Side-chain changes in a minibinder against dethiobiotin synthetase BioD

The target, ATP-dependent dethiobiotin synthetase BioD from Rhodopseudomonas palustris: MTKPIVVTGTDTGIGKTVFAAALAGALDAFYWKPVQAGIEDETDRQAVLRLSGLPDARLLPEAYRLNTPASPHLAAEIDGVTIDAEALALPEIDGPLVVEGAGGLLVPLTRAITYIDIFARWRAPVVLCARTTLGTINHTLLSIEALRARAIPLLGVAFIGDENVESERVIVQIGRVPRLGRLPRLVEVTADALRAAFAQNFNTDDFLKDPAS

The starting 63-residue minibinder: MKLSDMSPEEKEKKAYEWAERFLKEEGIKGKKVFMLKPNGEYTPLFYAWLMDLWEKAMEEAEQ

Modelled complex:
Amino acid sequence: MTKPIVVTGTDTGIGKTVFAAALAGALDAFYWKPVQAGIEDETDRQAVLRLSGLPDARLLPEAYRLNTPASPHLAAEIDGVTIDAEALALPEIDGPLVVEGAGGLLVPLTRAITYIDIFARWRAPVVLCARTTLGTINHTLLSIEALRARAIPLLGVAFIGDENVESERVIVQIGRVPRLGRLPRLVEVTADALRAAFAQNFNTDDFLKDPAS
Amino acid sequence: MKLSDMSPEEKEKKAYEWAERFLKEEGIKGKKVFMLKPNGEYTPLFYAWLMDLWEKAMEEAEQ
Repeated sequence: MTKPIVVTGTDTGIGKTVFAAALAGALDAFYWKPVQAGIEDETDRQAVLRLSGLPDARLLPEAYRLNTPASPHLAAEIDGVTIDAEALALPEIDGPLVVEGAGGLLVPLTRAITYIDIFARWRAPVVLCARTTLGTINHTLLSIEALRARAIPLLGVAFIGDENVESERVIVQIGRVPRLGRLPRLVEVTADALRAAFAQNFNTDDFLKDPAS
Repeated sequence: MKLSDMSPEEKEKKAYEWAERFLKEEGIKGKKVFMLKPNGEYTPLFYAWLMDLWEKAMEEAEQ
């Protein structure tokens, strides 16, 4: 039975891929990035292969691999590809499946559908990644509201960056959301360092429990 | 028979047989847009992924 975990974030470029690699490696999970926009540089799937310690067989191929590093809807239009969002369903696999979103929650996949609409249809548990720098309180609380407005299960917030005790505390208090942990800034981002940092800062059981409990 | 000795048709047949076994053993099931076209054939990305895995497995077996 598939146990999906959606890794999404408050914004682009906050470290979701590094976090997803750490989580997938720790769980011996399958990994899936359904829509990749931009392939000239290392893709997210390639980064996870490098950082998770997982074999290629755990890293499922994308449903869409788009050339342009832009919002998915625009990248698809440029490529002449129609993203069939209604047919974009979770893979069926045995065990944990880490699914990485793109950008923030409301990133458009088409001119009519944003990624959060897909997460709502899947009803899969979400880990919300948040940076620890200035502005994170507002963006994280807005993201929590968007998830709750759609009854999407929220496992908690995973912080990425240097410690910011006050922002982290306020988000947890006002947001009424579990704090899953914080992935610290690493001097060198290697598979070994990432695995150690994740083990030291997170409890893997927190990612496999029923969000209602 | 070594991978280098196979015709393209032989490679494809062996690869599909291997892929069916691999997917079953890994518990990967799907009728979803990332895996299958509407006509039941593998999508290009999923096929490329399976072929890469098969070729690596064959190369290791030949070592």

All structures and binding effects described here were computed, not measured.

The site lay mainly along two stretches of the target, Asp56 to Arg65 and Glu86 to Asp94, with the strand residues Phe30 and Trp32 alongside. The binder's second helix covered the first stretch with Leu45, Phe46, Trp49, Leu53 and Lys56, helped by Phe22 from its first helix. A binder loop, including Ile28 to Phe34, followed the second stretch. Each step was built on the current lead, the best design up to that point, and compared with it.

1. Carrying G27Y and I28M, the binder was predicted to interact far more weakly than the starting design. In the binder's loop, Gly27 had grazed target residues Glu92 to Asp94, and Ile28 had rested against target Phe30 and Ile93. The variant could not be placed reliably, so its contacts were unknown. A bulky ring may have disturbed a turn suited to glycine, or methionine may have fitted the nonpolar patch less well. Neither was kept.

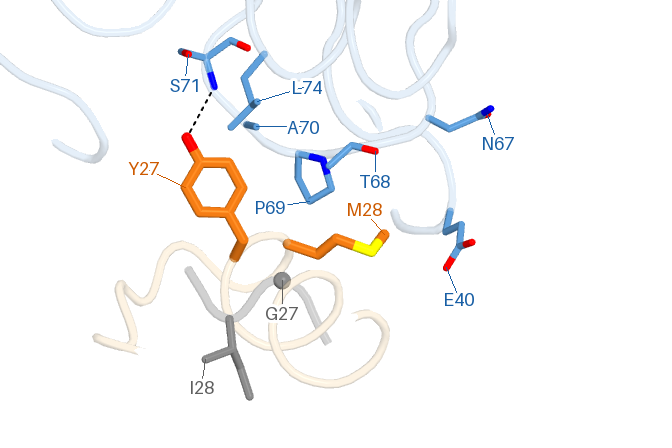
G27Y and I28M, with the old binder overlaid on the new pose, old side chains in gray, new ones in orange, and target residues including Glu40, Pro69 and Leu74 in blue. In every panel, a dashed line is a polar contact in that particular model; a bond that most other predictions lack is treated as absent in the text.

2. K14N and K32S on the binder: predicted binding went up against the current lead. Position 14, in the first helix, had no lasting target contact in either form. In the loop, Lys32 had touched target Ala89 and formed a salt bridge with Glu92, whereas Ser32 only skimmed Ala89 and Leu90. That salt bridge therefore seemed dispensable, although the contacts did not explain the gain. Both changes were carried forward.

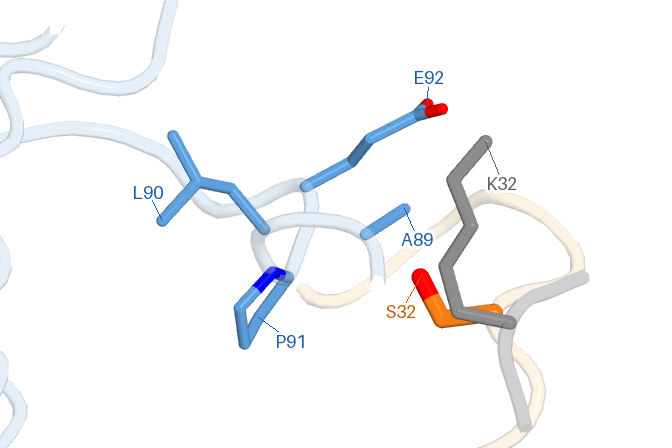
K32S beside target Ala89, Leu90, Pro91 and Glu92.

3. Applied to the current lead, K29H, V33M and W49N were predicted to be highly detrimental to binding. Binder Lys29 had engaged target Glu92 and Asp94, and Val33 had met Ala87 and Leu88. Binder Trp49 had lain against target Ala57, Leu60 and Pro61 while hydrogen bonding to the backbone of Asp56 and Leu59. No dependable complex emerged, and the set was dropped. Asparagine cannot cover the area of an indole ring, which made W49N a plausible but unproven cause.

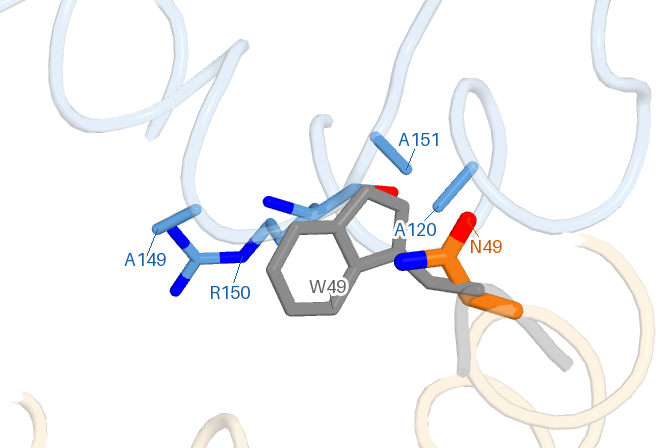
W49N, with the old binder overlaid on the new pose and target Ala120, Ala149, Arg150 and Ala151 drawn.

4. With K29R, S32I and F34I, the binder formed a weaker modelled interaction than the current lead. Arg29 preserved the backbone hydrogen bond to target Glu92 and the salt bridge to Asp94, and Ile32 gained contact with target Pro91. Binder Phe34 had sat among target Trp32, Leu60, Pro61, Ala63 and Pro91, but Ile34 no longer reached Pro61. The smaller side chain may have filled this hydrophobic patch less completely. The lead was unchanged.

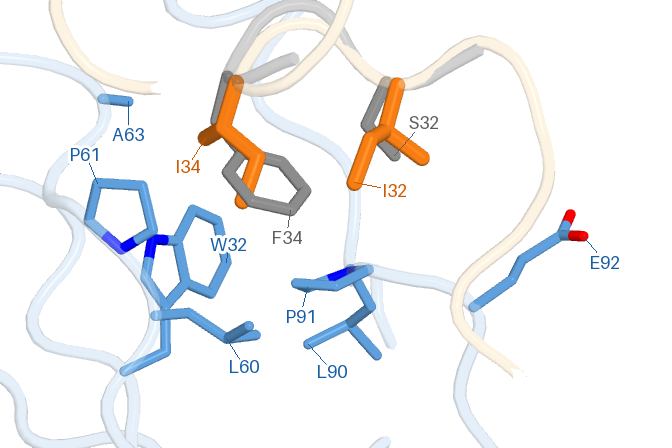
F34I and S32I among target residues including Trp32, Pro61, Ala63 and Pro91.

5. D5E and K31N on the binder: computed binding stayed about flat. Neither loop position held a persistent target contact before or after. Elsewhere, binder Ser32 and Val33 picked up target Ala89 and Tyr64, respectively, while Phe34 lost Pro61. These shifts brought no clear net benefit, and the changes were not retained.

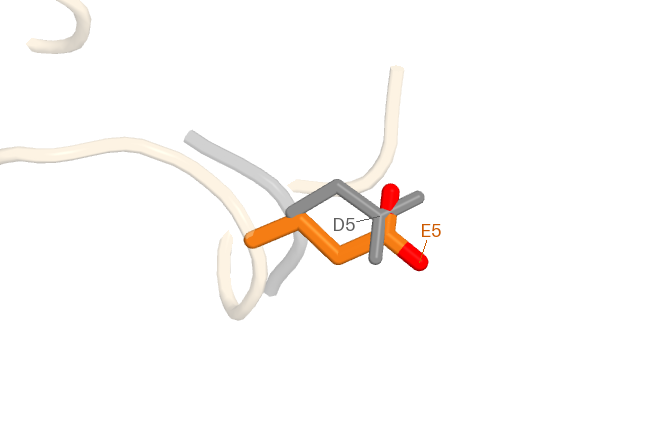
D5E, with no target residue near enough to draw.

6. Applied together, F22Y and V33P were predicted to be detrimental to binding. Binder Tyr22 touched target Ala57 as phenylalanine had, while Pro33 kept valine's contact with target Ala87 but not Leu88. Binder Ser32 gained a hydrogen bond to the target's Leu90 backbone, but Trp49 lost its bond to Asp56, Phe34 left Leu60, and Lys29 lay less snugly against Glu92. This scattered loosening may have accounted for the decline, and the pair was set aside.

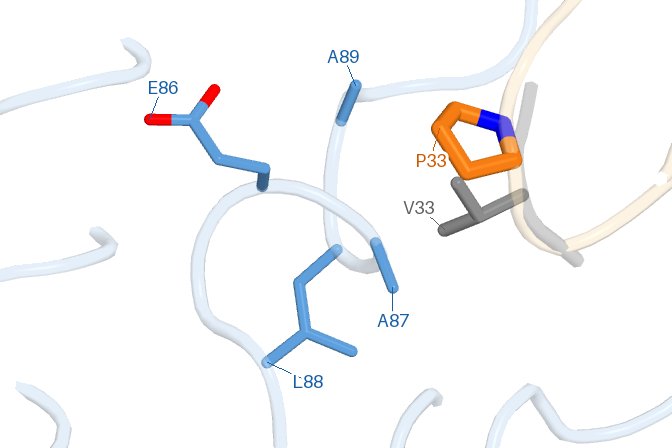
V33P beside target Glu86, Ala87, Leu88 and Ala89.

7. Carrying R21E and V33P, the binder was expected to interact more strongly than the current lead. Pro33 again touched only target Ala87, and position 21 in the first helix stayed off the interface. Proline restricts a loop's backbone and glutamate alters surface charge, but the contacts offered no explanation. Since V33P also appeared in step 6, the partner change evidently mattered. This variant became the lead.

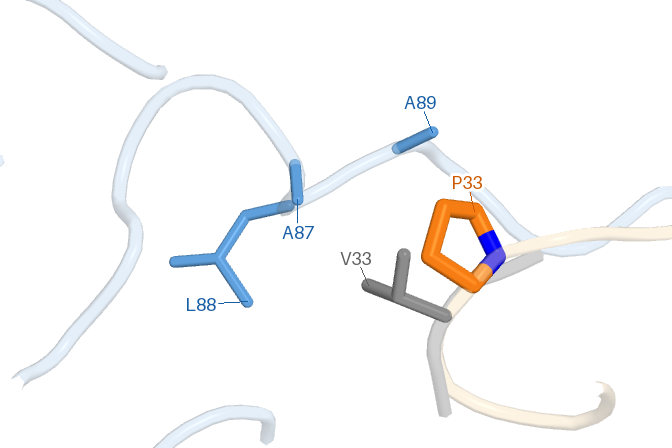
V33P beside target Ala87, Leu88 and Ala89.

8. S32F and L45I on the binder: predicted binding fell steeply. In the current lead, Ser32 hydrogen bonded to the backbone of target Leu90, and Phe32 traded that bond for contact with Pro91. Binder Leu45 had leaned on target Arg65, whereas Ile45 only brushed the stretch from Pro61 to Arg65. Isoleucine branches closer to the backbone than leucine and may have been the poorer shape here, though either change could have done the harm. Both were discarded.

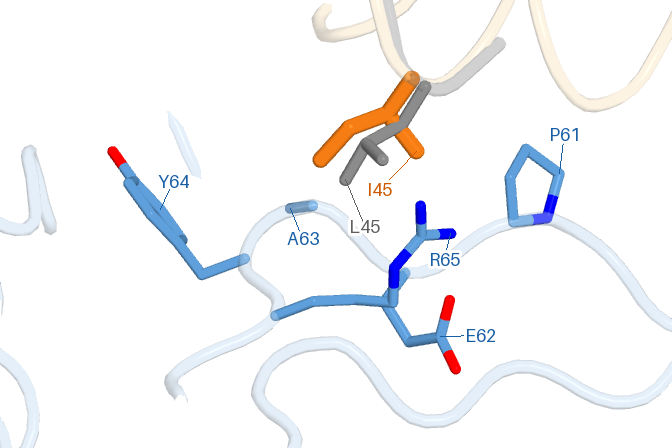
L45I facing target residues Pro61 to Arg65.

9. Applied to the current lead, S4P and S32K were predicted to be roughly neutral. Position 4 stayed clear of the target. Lys32 gave up serine's hydrogen bond to target Leu90 and made only glancing contact with Leu90 to Glu92, while binder Trp49 eased away from the side of Leu59. The serine's bond thus appeared inessential, and the result cautioned against crediting step 2 to K32S alone. The lead stood.

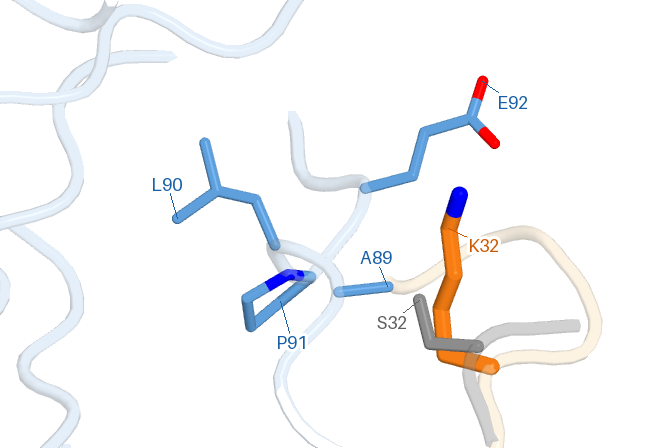
S32K beside target Ala89, Leu90, Pro91 and Glu92.

10. With S32N and L45Y, the modelled interaction was far weaker than that of the current lead. Asn32 bonded to the backbone of target Ala89 as well as Leu90, and Tyr45 extended the contact at Arg65 to Ala63 and Tyr64. However, binder Phe34 left target Trp32 for Tyr64, Ala87 and Leu88, and Pro33 lost Ala87. The extra local contacts may have come at the price of unseating the loop. Neither change was kept.

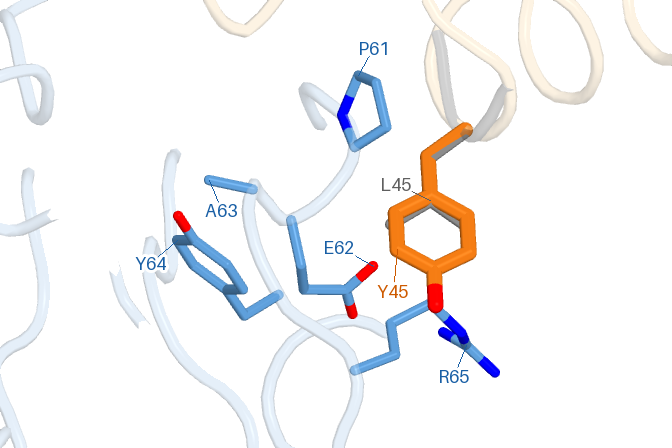
L45Y facing target residues Pro61 to Arg65.

11. K29H and F46N on the binder: predicted binding was about level with the current lead. His29 lost the salt bridge to target Asp94, but kept the backbone pairing with Glu92 and added a hydrogen bond to that residue. In the second helix, Asn46 touched target Pro61 as phenylalanine had. The pair was not adopted, but its tolerance suggested that K29H was not the main problem in step 3.

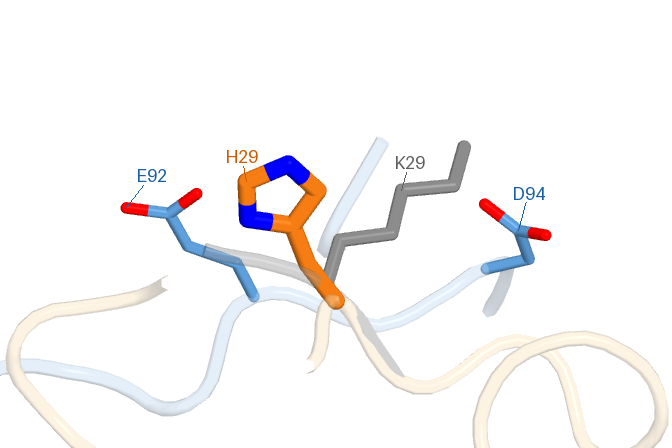
K29H with target Glu92 and Asp94.

12. Applied to this binder, G30L, K31N and Y42F were predicted to be beneficial for binding. Leu30 lost glycine's faint contact with target Glu92, and loop position 42 remained off the interface. Unlike Lys31, Asn31 hydrogen bonded to the backbone of target Leu90 and Glu92 and nestled against Pro91 and Glu92. Nearby, binder Ser32 bonded to the target's Ala89 backbone, Met35 reached Pro91, and Lys29 switched its salt bridge from Asp94 to Glu92. A short amide suits exposed backbone because it both donates and accepts hydrogen bonds. Yet Asn31 had made no such contacts in step 5, so it probably depended on its surroundings, perhaps Leu30 or Pro33. All three changes entered the lead.

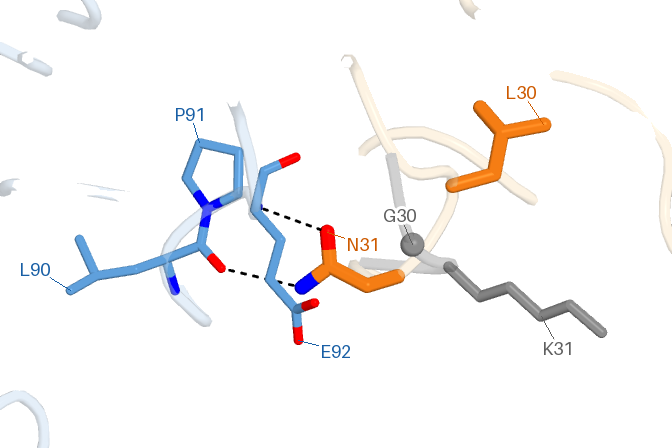
K31N and G30L with target Leu90, Pro91 and Glu92.

13. Carrying E26L, N31I and L45W, the binder had a far weaker predicted interaction than the current lead. Glu26, in the first helix, had only skirted target Phe30, Arg58 and Asp94. Isoleucine lacked the amide with which Asn31 could bond to the target backbone, and tryptophan was much larger than the leucine that had met target Arg65. Either might have hurt, but no trustworthy pose was available to show how. The set was rejected.

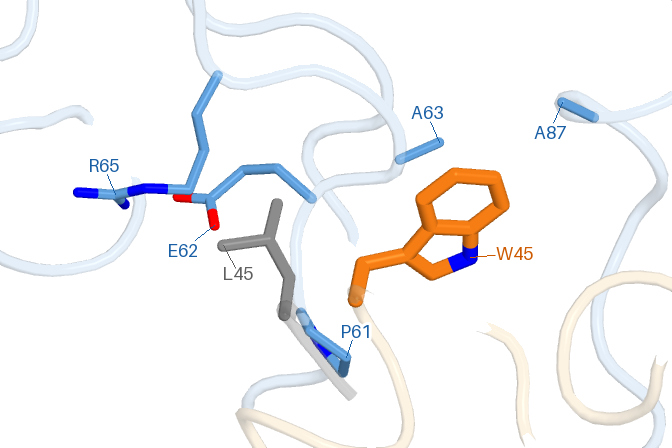
L45W with target Pro61, Glu62, Ala63, Arg65 and Ala87.

14. E26A and S32Q on the binder: expected binding was essentially flat. Ala26 remained at the fringe of the site. Gln32 touched target Ala89 and Leu90, bonding to the backbone of Leu90 instead of Ala89. Binder Asn31 lost its bonds to the target backbone and its contact with Pro91, but gained a different hydrogen bond to Glu92. One polar arrangement seemed able to stand in for another, and the lead stayed as it was.

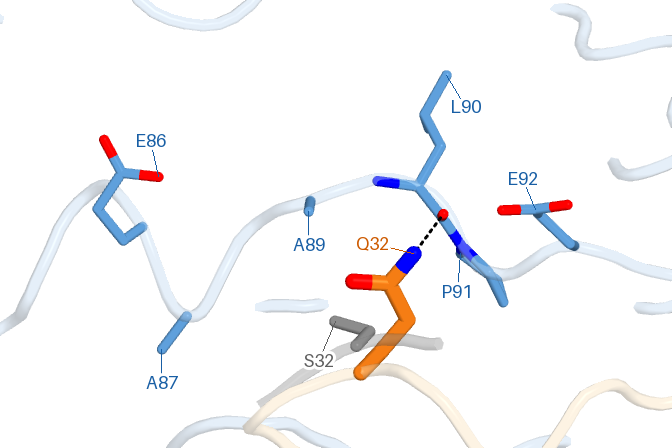
S32Q near target residues including Ala89, Leu90 and Glu92.

15. Applied to the current lead, S32T and L53K were predicted to be detrimental. Thr32 exchanged serine's hold on target Ala89 for contact with Pro91. In the second helix, Lys53 formed a salt bridge with target Asp56 but lost leucine's contact with Ala57. Binder Asn31 rearranged as in the neutral step 14, so that shift was an unlikely sole cause. The new charge pair may have been a poor substitute for nonpolar contact, though neither change was tested alone. Both were left behind.

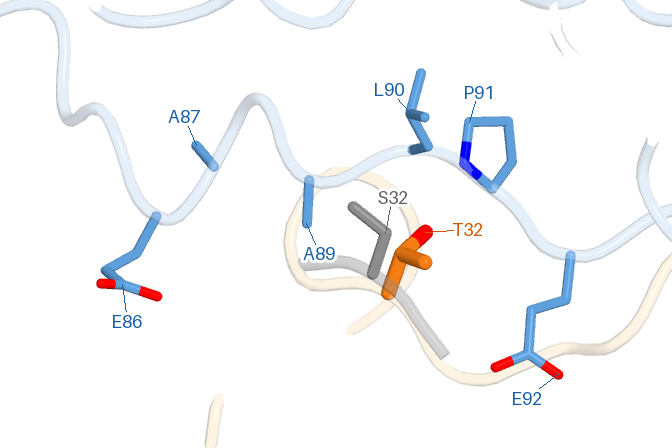
S32T near target residues including Ala89, Leu90 and Pro91.

16. With E26Q, F34G and Y47K, the computed interaction was weaker than that of the current lead. Gln26 reached target Ala57 as binder Phe22 lost it, and position 47 in the second helix made no lasting contact. Phe34 had spanned target Trp32, Pro61, Ala63 and Pro91, whereas Gly34 scarcely met Glu62 and Ala63. Removing the ring probably left that hydrophobic patch uncovered, consistent with step 4. The changes were not carried forward.

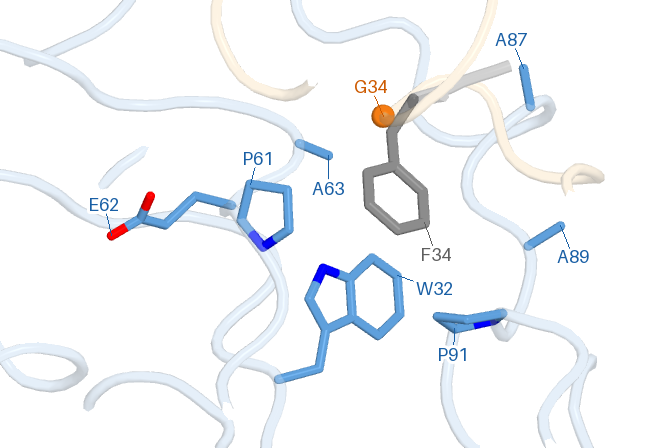
F34G among target residues including Trp32, Pro61, Ala63 and Pro91.

17. L45W and W49L on the binder: predicted binding dropped far below that of the current lead. Leu45 had rested on target Arg65, while Trp49 had covered Ala57 and Leu59 to Pro61 and bonded to the backbone of Asp56 and Leu59. The variant had no reliable placement and was dropped. The swap preserved the helix's composition, so the location of each side chain appeared to matter more than overall hydrophobicity.

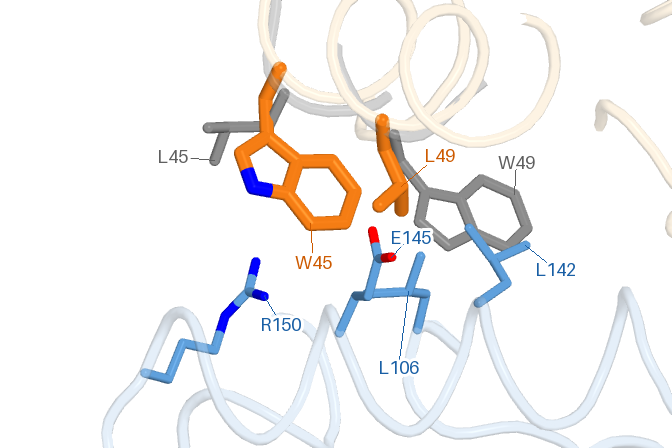
W49L and L45W, with the old binder overlaid on the new pose and target Leu106, Leu142, Glu145 and Arg150 drawn.

The best design overall was the lead from step 12: MKLSDMSPEEKEKNAYEWAEEFLKEEGIKLNSPFMLKPNGEFTPLFYAWLMDLWEKAMEEAEQ

It carried K14N, R21E, G30L, K31N, K32S, V33P and Y42F. Its predicted binding was far better than that of the start, and its interface was modelled with confidence.

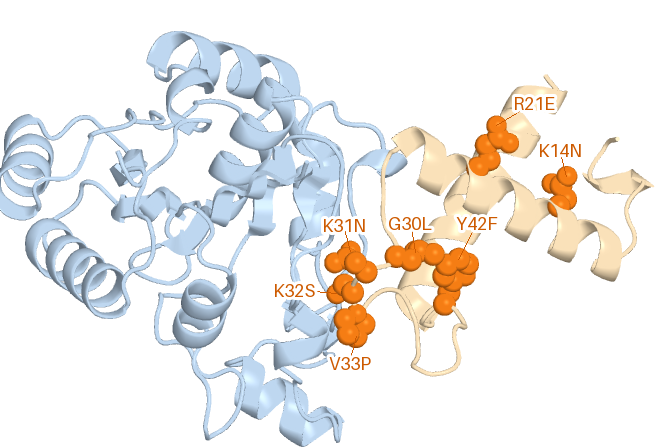
The whole final complex, with the target in pale blue, the binder in pale orange, and side chains that differ from the start as orange spheres.

For this target, the predictions favored two aromatic anchors on the binder. Trp49 supplied a broad ring and hydrogen bonding along target Asp56 to Pro61, and Phe34 covered the patch around target Trp32, Ala63 and Pro91. They also favored leucine at binder position 45, against target Arg65, with nonpolar support from Phe22 and Leu53 at target Ala57 and from Ile28 at target Phe30 and Ile93. Binder Lys56 supplied a positive partner for target Asp56.

Along target Ala89 to Asp94, the favored binder loop paired backbone to backbone through Gly27 and Lys29 and offered small polar side chains at 31 and 32, followed by Pro33. Position 32 also tolerated lysine or glutamine. The predictions argued against shrinking either aromatic anchor, placing isoleucine or an aromatic ring at 45, placing isoleucine, threonine or phenylalanine at 32, or replacing Gly27 and Ile28 together. Because every step combined changes, each of these preferences remained an inference.